The target was FliS, a flagellar secretion chaperone from a Gammaproteobacteria bacterium; proteins of this family bind flagellin and keep it from assembling too early. The sequence used may be only one domain of it.

Target, FliS: MSALALKAYRNTALDSRCEDSSKRDLVIMMYDAAIDAIRIAREHALRQERRAVNASTTRALSILSGLRETLDVEKGGSVAAHLNDFYQFLMRRLVRAGASSSTEDLAECQDLLGQVREAWAAIAPQTVGEVNRRMFVVHS

The binder was a nanobody, a single antibody domain that reaches its target mainly through three loops, CDR1, CDR2 and CDR3. Residues are numbered sequentially along the chain shown, not by an antibody scheme.

Starting binder: EVQLQASGGGLVQAGGSLRLSCAASRSKSVVYGRGWYRQAPGKQRELVASIKLRYEIEYPDSVKGRFAISRDNAENTVYLQMNSLKPEDTAVYYCNTENLLLGEFWGQGTQVTVSS

Computed backbone of the complex, before any changes:
């Protein structure tokens, strides 16, 4: 499930011919999927279902890894570097939260990702292209 | 566009304290980080303190334990408390804001001079 969605995301996000608004919307969809996976992990943690916490956390980590993979850290400037650091930070925190089945730490991860999701949603149309150029690896 | 205003610099004796502040205009984008940098004559600008997304605070060894960064989200302002000041802390101090999706914005510098 997440592997097919990640492949679709990579193909669309890396295609230089895709419209900038389509890439932003796909990023938001990936964020929503990761946020949902963390929410599900929290529900399982409340029920002390450790295997399900690990499964849901692993899905969130796979989505974040996919978002990181499309970044052009060397050519994308400070935006790409900051996003890479943010994803790395969040992935590390999510690993610890899942391993400890901590509902508080999972909720914090969910909240942080939600804040960035809202920032993507709030980008004015005229700036979307600049953000995409500073973030995505370009394939032609 | 984010506009930044740094203030609080001045002349102080060695061993003394100063508190710098940096107010930023509001932005709809997520603030990834806020930082203080300094540049002495003939030297490159260097990080003095940063605070990134909620909890990650960084100081170089040269100021660790003497300087403290904090922020007031209600006022959209970041502070640098500088204690046990030394003449080598003399520099122009700059603040920045790192917006996660819009990049970096910088304020005007404020002069800090520490006399022996």
């Amino acid at each position: 499930m997440s592997a097919l969605a990640l492949k679709a995301y990579r193909n669309t996000a890396l295609d230089s011919r895709c419209e900038d608004s389509s890439k932003r919307d796909l990023v938001i969809m990936m964020y929503d999927a990761a946020i949902d996976a963390i929410r599900i992990a929290r529900e399982h943690a409340l029920r002390q279902e450790r295997r399900a916490v690990n499964a849901s956390t692993t899905r969130a980590l796979s989505i974040l890894s996919g978002l990181r993979e499309t970044l052009d850290v060397e050519k994308g400037g400070s935006v790409a570097a900051h996003l890479n650091d943010f994803y790395q930070f969040l992935m590390r925190r999510l690993v610890r939260a899942g391993a400890s089945s901590s509902t508080e730490d999972l909720a914090e991860c969910q909240d942080l990702l939600g804040q960035v999701r809202e920032a993507w949603a709030a980008i004015a149309p005229q700036t979307v292209g600049e953000v995409n150029r500073r973030m995505f690896v370009v394939h032609s | 566009e984010v506009q930044l205003q740094a203030s609080g610099g001045g002349l102080v004796q060695a061993g003394g304290s100063l508190r710098l502040s940096c107010a930023a205009s509001r932005s709809k984008s997520v603030v990834y980080g806020r930082g203080w940098y300094r540049q002495a004559p003939g030297k490159q600008r260097e990080l003095v303190a940063s605070i990134k997304l909620r909890y990650e605070i960084e100081y170089p060894d040269s100021v660790k334990g003497r300087f403290a960064i904090s922020r007031d989200n209600a006022e959209n302002t970041v502070y640098l408390q500088m204690n046990s000041l030394k003449p080598e802390d003399t520099a122009v101090y700059y603040c920045n804001t790192e917006n996660l999706l819009l990049g970096e914005f910088w304020g005007q510098g404020t002069q800090v001079t520490v006399s022996s």

The starting design had no settled position on FliS: the modelling gave no placement reliable enough to read contacts from. Structures and outcomes alike were computed, by a model that judges predicted interfaces, and nothing here was measured. Each variant below was built on the best design so far, called the template.

## Variant 1: R54H and E98S

R54H changed CDR2, replacing a long, positively charged side chain with a smaller aromatic one. E98S changed CDR3, replacing a negative charge with a small polar group. Neither old residue had a contact that could be read with confidence.

Entry for R54H with E98S, binder against the target: a predicted improvement on the running best. The pair became part of the template. His54 now packed against target Phe89, while Ser98 made only slight contact with target His82. An aromatic residue suits a neighbour like Phe89, which may have helped, but the two substitutions were not separated.

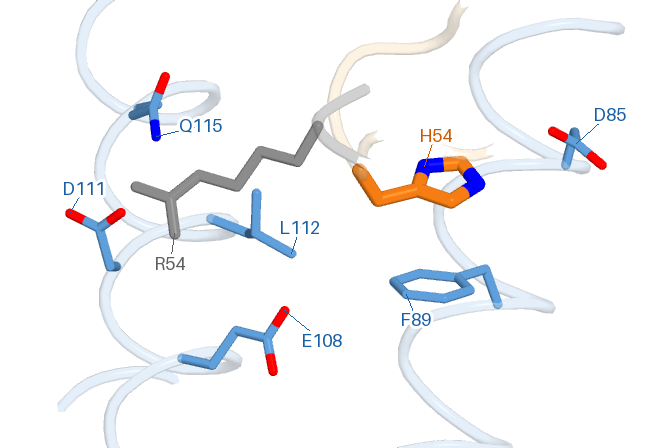
Close-up of R54H, with the old side chain in gray, the new one in orange and target residues, including Asp85, Phe89 and Leu112, in blue. Throughout, dashed lines are the polar contacts of just the one model drawn; only those that persist from model to model count as bonds in the text.

## Variant 2: Y32G and L53R

In the template, Tyr32 of CDR1 lay against target His82, Asp85 and Phe86 and hydrogen-bonded to Asp85. Leu53 of CDR2 packed on target Leu112. Y32G removed the first side chain entirely; L53R put a long, charged one in place of the second.

When Y32G and L53R were modelled together, the complex with the target was strongly destabilized, by prediction. The template stayed as it was. No reliable placement remained, so there were no new contacts to read. Losing the tyrosine ring and placing charge beside a leucine are both plausible causes, and this variant could not tell them apart.

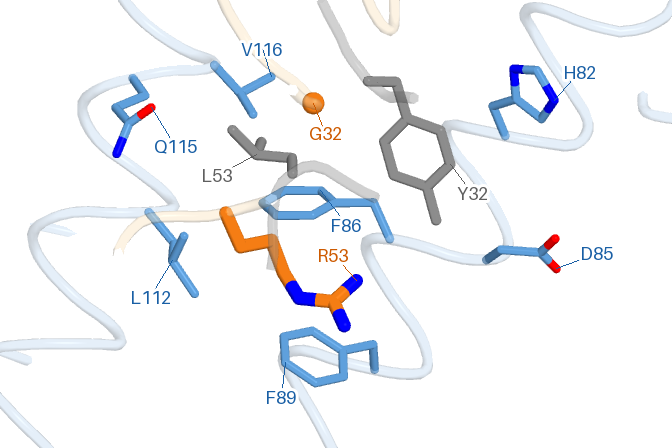
Close-up of L53R and Y32G, with target residues including His82, Asp85, Phe86 and Leu112.

## Variant 3: L101M and E104D

Both positions are in CDR3. Leu101 packed on target Leu83, Ala119, Trp120 and Ile123, a greasy patch. Glu104 rested against target Ser78 and His82. L101M kept a hydrophobic side chain but a more flexible one; E104D kept the negative charge on a shorter stem.

L101M with E104D in the binder was predicted to leave binding to the target about as it was, and the template was kept. Met101 held Ala119, Trp120 and Ile123 but lost Leu83. Asp104 hydrogen-bonded to His82, and its backbone did so to Ser78. Binder Ser98 also gained a hydrogen bond to His82. These gains and losses may roughly have cancelled.

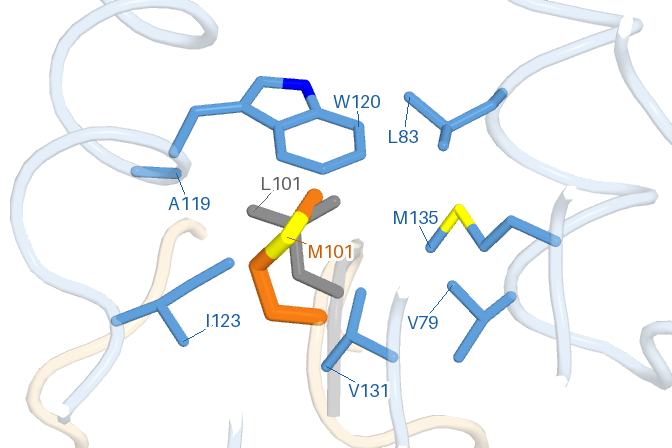
Close-up of L101M, with target residues including Leu83, Ala119, Trp120 and Ile123.

## Variant 4: V30L and E56T

Val30 of CDR1 packed on target Ala119 alone. Glu56 of CDR2 had no steady contact with the target. V30L lengthened a hydrophobic side chain; E56T swapped a charged residue for a smaller, neutral one.

Together, V30L and E56T were expected to improve binding, and both were carried forward. Leu30 now reached target Gln115 and Val116 as well as Ala119, while Thr56 still touched nothing steadily. The wider hydrophobic contact at position 30 is the likelier reason, though E56T was never tested apart from it.

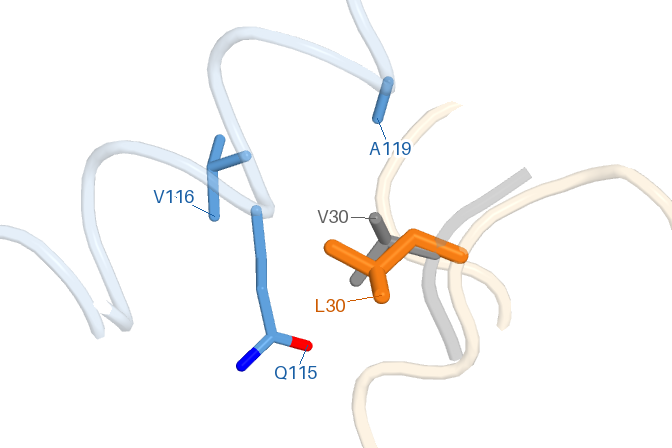
Close-up of V30L, with target residues Gln115, Val116 and Ala119.

## Variant 5: T56L and L101F

Thr56 had no steady contact. Leu101, in the new template, packed on target Ala119, Trp120, Ile123 and Val131. T56L added a greasy side chain in CDR2, and L101F put an aromatic ring into the CDR3 patch.

Summary for T56L with L101F: a predicted setback. The template was unchanged. Phe101 kept all four of the old neighbours, and Leu56 still had none. Elsewhere, binder Leu53 gained packing on Phe86 and Tyr55 on Leu112, but Tyr32 lost its hydrogen bond to Asp85 and the backbone of Leu102 lost one to Arg134. Those lost polar contacts may have outweighed the added packing.

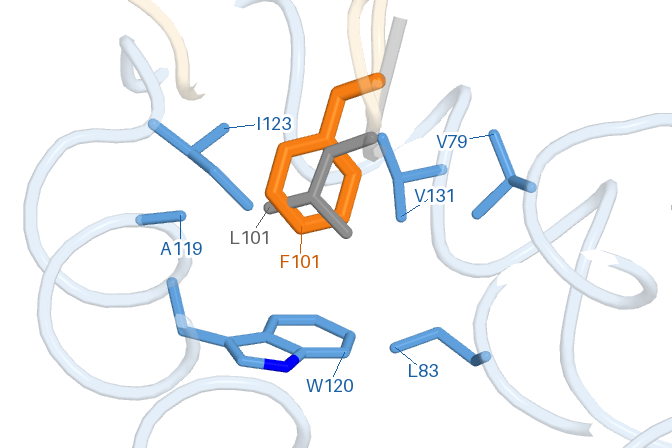
Close-up of L101F, with target residues including Ala119, Trp120, Ile123 and Val131.

## Variant 6: H54D

His54 hydrogen-bonded to target Asp85 and packed on target Phe89. H54D exchanged the ring for a short, negatively charged side chain.

Entry for H54D, binder against the target: a large predicted regression from the running best. The template kept His54. The variant had no dependable placement and so no contacts to report. A likely reason is charge: an aspartate here would face the target's own Asp85, and like charges repel.

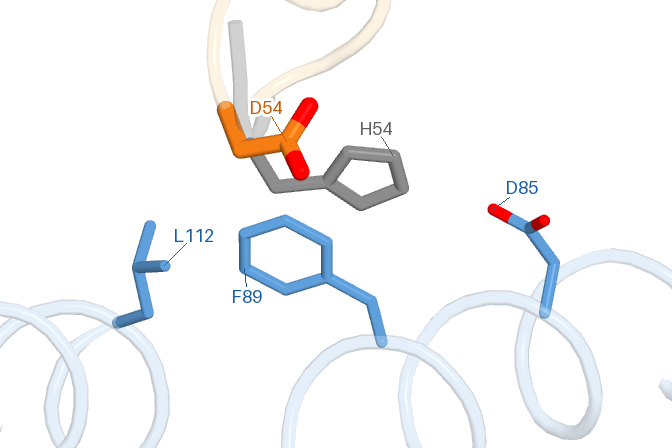
Close-up of H54D, the variant laid onto the earlier design's pose, with target residues Asp85, Phe89 and Leu112.

## Variant 7: G103A

Gly103 of CDR3 has no side chain, and it only grazed target Ser78, Val79 and Arg134. G103A added a single methyl group, the smallest step up in size.

When G103A was modelled, the complex with the target was strongly destabilized, as far as the prediction goes. The template kept its glycine. The modelled position on FliS was lost, leaving nothing to compare contact by contact. The likely inference is that this spot has little room to spare, even for one methyl.

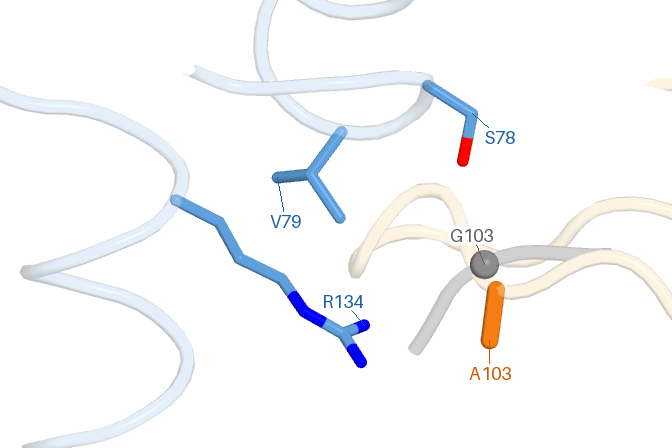
Close-up of G103A, the variant laid onto the earlier design's pose, with target residues Ser78, Val79 and Arg134.

## Variant 8: Y32F

Tyr32 packed on target His82, Asp85 and Phe86, and hydrogen-bonded both to Asp85 and to the backbone of Phe86. Y32F kept the ring and removed only the hydroxyl.

Y32F in the binder was predicted to weaken binding to the target, and it was not adopted. Phe32 still packed on the same three residues, but both hydrogen bonds were gone. Binder Leu101 also lost its packing on Val131. The comparison suggests that the hydroxyl contributed something the ring alone did not.

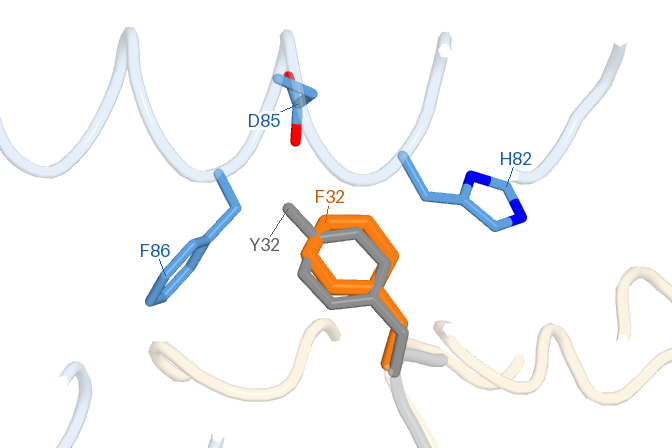
Close-up of Y32F, with target residues His82, Asp85 and Phe86.

## Variant 9: Y32H

The same tyrosine, with the same packing and hydrogen bonds, was now replaced by histidine: still aromatic, but smaller and more polar.

Y32H was expected to weaken binding greatly. The template remained in place. No trustworthy arrangement of the complex came out, so the new residue's contacts are unknown. Histidine can form hydrogen bonds, but it is a smaller and less greasy partner for Phe86, which may be why it did not stand in for tyrosine.

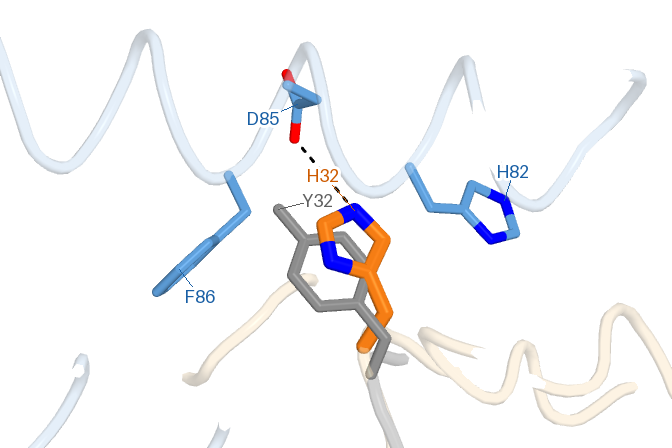
Close-up of Y32H, with target residues His82, Asp85 and Phe86.

## Variant 10: K52A and G103D

Lys52 of CDR2 formed a salt bridge with target Asp85. Gly103 lightly touched Ser78, Val79 and Arg134. K52A removed the positive charge; G103D added a negatively charged side chain where there had been none.

Summary for K52A with G103D: a large predicted setback. Neither was carried forward, and no reliable contacts could be read. Losing the salt bridge would be a sensible cause, but G103A had already shown position 103 to be sensitive, so the share due to Lys52 stayed open.

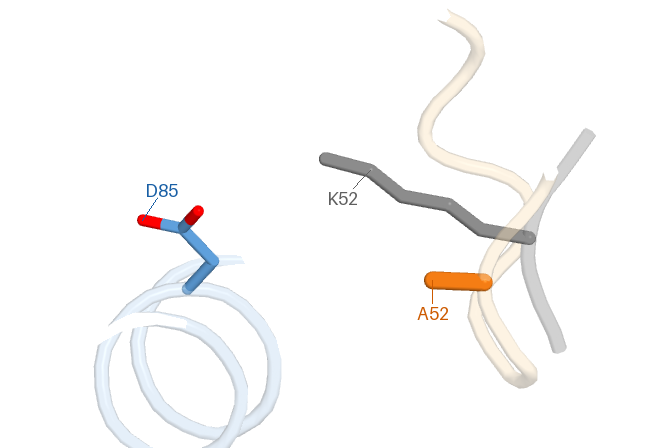
Close-up of K52A, with target residue Asp85.

## Variant 11: L30F and S98Y

Leu30 packed on target Gln115, Val116 and Ala119, and Ser98 just brushed His82. L30F brought in a larger aromatic group; S98Y replaced a small residue with a big one.

Entry for L30F with S98Y, binder against the target: a predicted regression from the running best. The template stood. Phe30 kept Gln115 and Val116 but lost Ala119, while Tyr98 packed on His82. Binder Leu100 gained Phe86, yet Leu101 lost Val131 and the backbone of Leu102 lost its hydrogen bond to Arg134. The added bulk may have disturbed neighbouring contacts, but which substitution did so is unclear.

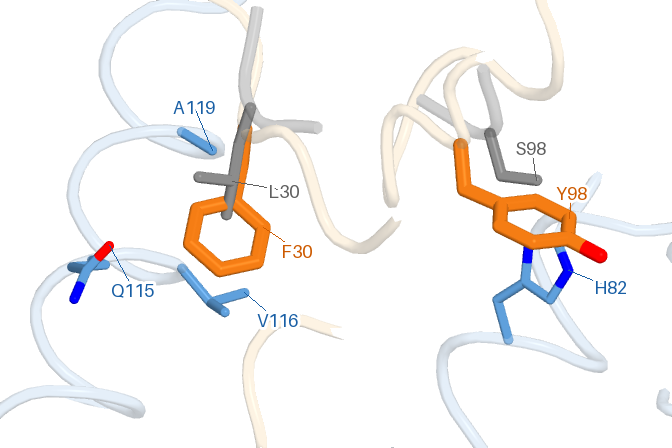
Close-up of L30F and S98Y, with target residues His82, Gln115, Val116 and Ala119.

## Variant 12: G103R

Gly103 still made its light contacts with target Ser78, Val79 and Arg134. G103R placed a long, positively charged side chain there.

When G103R was modelled, the complex with the target was predicted to be strongly destabilized. Glycine stayed in the template, and the variant gave no placement worth reading. Size is again the simplest explanation, since arginine is far larger than the methyl that had already failed.

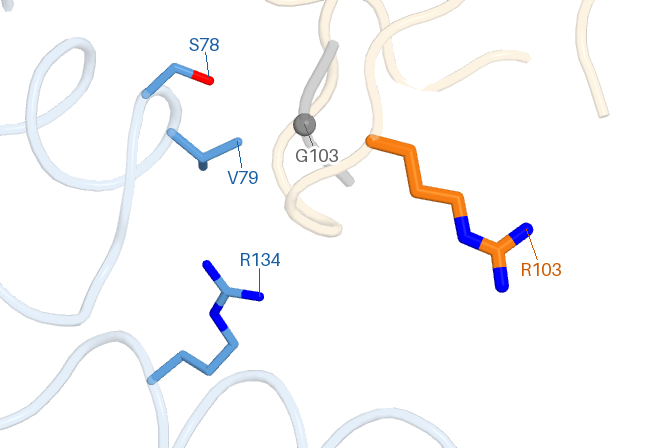
Close-up of G103R, with target residues Ser78, Val79 and Arg134.

## Variant 13: Y32R

Tyr32 kept its packing on His82, Asp85 and Phe86 and its two hydrogen bonds. Y32R offered a positive charge close to the negative Asp85, at the cost of the ring.

Y32R in the binder was predicted to weaken binding to the target severely. It was dropped, with no dependable contacts to describe. The attraction expected between arginine and Asp85 evidently did not make up, in the model, for losing the tyrosine.

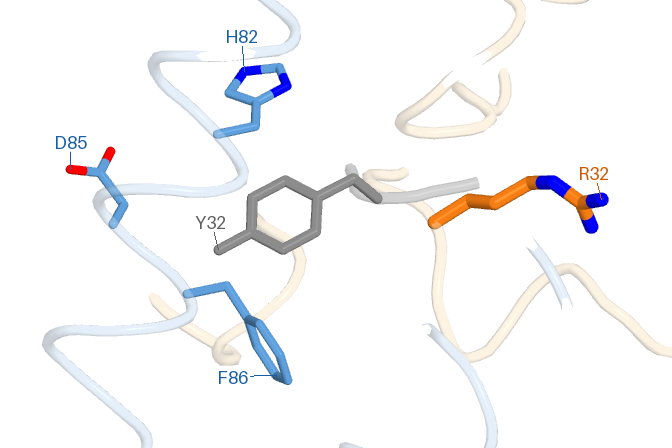
Close-up of Y32R, with target residues His82, Asp85 and Phe86.

## Variant 14: Y55G

Tyr55 of CDR2 had no steady contact with the target. Y55G removed its large side chain.

Y55G was expected to improve binding, and Gly55 entered the template. It too had no steady contact, so the contacts do not explain the gain.

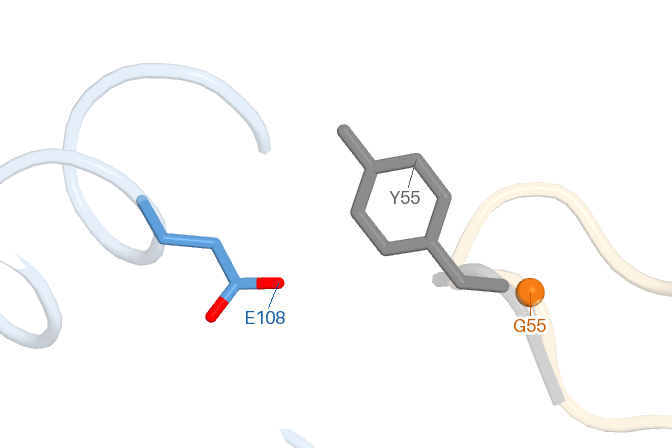
Close-up of Y55G, with target residue Glu108.

## Variant 15: L100Y and G103I

Leu100 of CDR3 packed on target His82, Leu83 and Val116; Gly103 touched its three neighbours lightly. L100Y introduced a larger ring with a hydroxyl, and G103I a branched, greasy side chain.

Summary for L100Y with G103I: a large predicted setback. The template was retained, and no reliable pose survived to show new contacts. Bulk at position 103 would account for this on its own, so little can be concluded about tyrosine at 100.

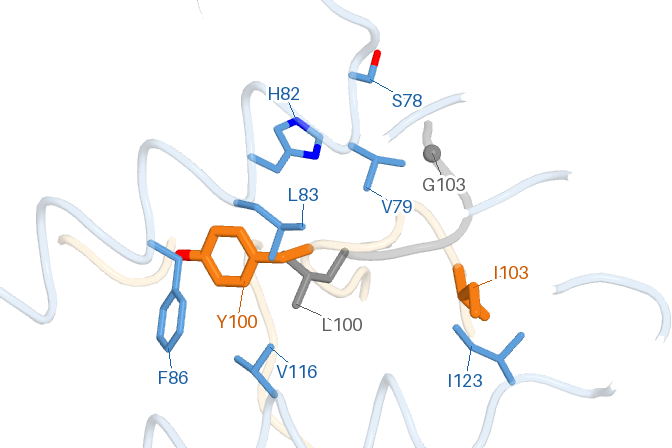
Close-up of L100Y and G103I, with target residues including Val79, His82, Leu83 and Val116.

## Variant 16: L101M

Leu101 packed on target Leu83, Ala119, Trp120, Ile123 and Val131. L101M, seen earlier alongside E104D, was now made alone and on a later template.

Entry for L101M, binder against the target: a predicted improvement on the running best. Met101 joined the template. It packed on Ala119, Trp120 and Ile123 but no longer on Leu83 or Val131, so the contact list, shorter than before, does not explain the gain. Nor can E104D be blamed for the earlier neutral result, because the template had changed too.

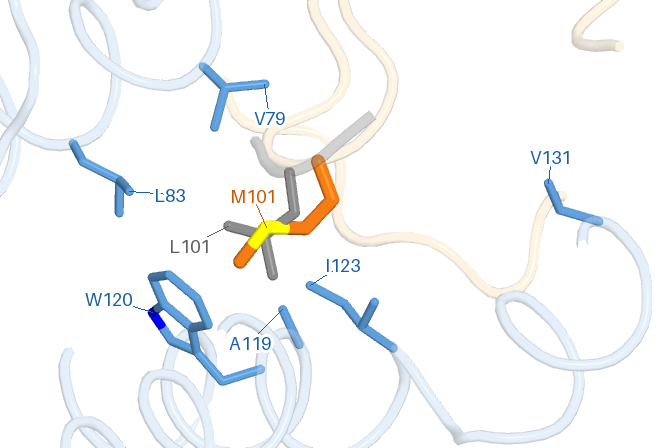
Close-up of L101M, with target residues including Leu83, Ala119, Trp120, Ile123 and Val131.

## Variant 17: Y32L and L100R

Tyr32 held His82, Asp85 and Phe86 through packing and hydrogen bonds, and Leu100 packed on His82, Leu83 and Val116. Y32L kept a greasy character without ring or hydroxyl; L100R put a charge into a hydrophobic contact.

When Y32L and L100R were modelled together, the complex with the target was, by prediction, strongly destabilized. Both were rejected, and no contacts could be read. Either the lost tyrosine or the misplaced charge could be responsible.

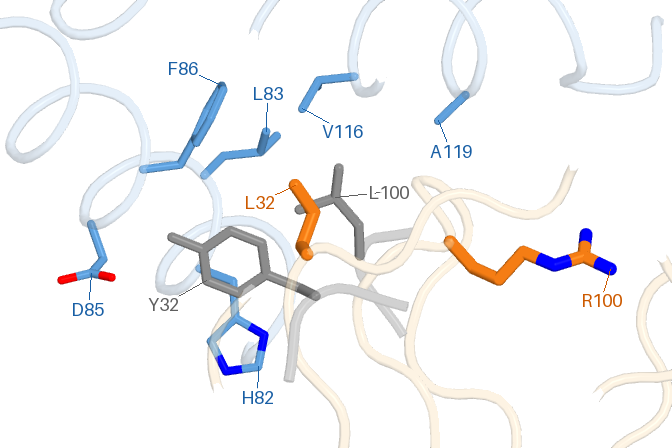
Close-up of Y32L and L100R, with target residues including His82, Leu83, Asp85, Phe86 and Val116.

## Variant 18: L100I and L102G

Leu100 packed on target His82, Leu83 and Val116, while Leu102 had no steady contact. L100I changed only the branching of a hydrophobic side chain; L102G removed one altogether.

L100I with L102G in the binder was predicted to strengthen binding to the target, and both were kept. Ile100 held Leu83 and Val116 but not His82, and Gly102 made a faint contact with Val79. These small shifts do not account for the gain, nor show which substitution brought it.

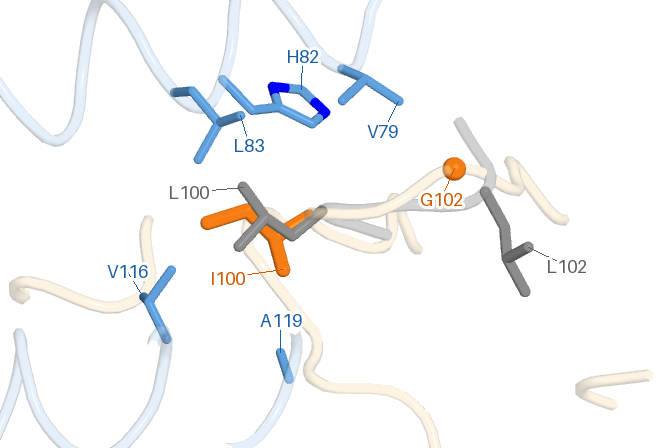
Close-up of L100I and L102G, with target residues including Val79, His82, Leu83 and Val116.

## The design that resulted

This last variant was the best overall, predicted to bind far better than the starting design, and its modelled placement was a confident one.

Final binder: EVQLQASGGGLVQAGGSLRLSCAASRSKSLVYGRGWYRQAPGKQRELVASIKLHGTIEYPDSVKGRFAISRDNAENTVYLQMNSLKPEDTAVYYCNTSNIMGGEFWGQGTQVTVSS

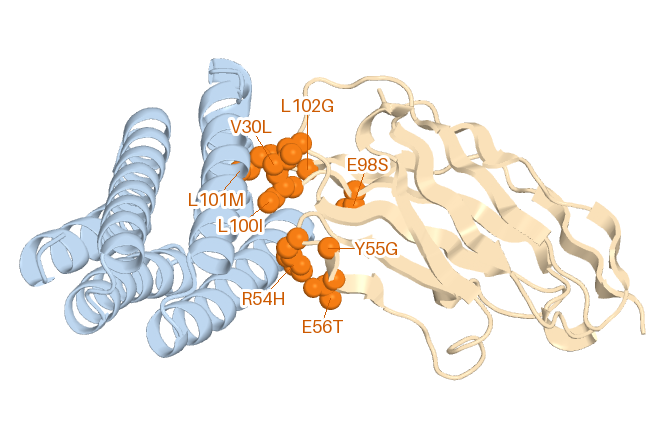
The whole final complex, with the target in pale blue, the binder in pale orange and the side chains that differ from the start as orange spheres.

## What this target wants from a binder

The predictions favored a polar cluster around target Asp85, flanked by hydrophobic packing. Tyr32 was the clearest anchor. Removing only its hydroxyl cost something, and histidine or arginine cost far more, so both ring and hydroxyl seem worth keeping. His54 bonded to Asp85 and packed on Phe89 and Leu112; an aspartate there was strongly disfavored. Lys52 formed a salt bridge with Asp85 and is sensibly kept, though its loss was never tested alone. The same caution holds for Leu53, which packed on Leu112.

The greasy surface around Leu83, Val116, Ala119, Trp120 and Ile123 called for hydrophobic side chains of moderate size. Leucine at 30, isoleucine at 100 and methionine at 101 filled it in the final model. Only the methionine was favored in a test of its own. Phenylalanine at 30 or 101 came out worse, each time with a second substitution present.

Position 103 should stay glycine: alanine and arginine each failed alone, and aspartate and isoleucine failed in company. Small residues also served at 98, where Ser98 hydrogen-bonded to His82, and at 55, where glycine was favored for reasons the contacts do not show. The predictions therefore advise against bulk at 103, negative charge facing Asp85, and giving up Tyr32 for charge or for mere greasiness.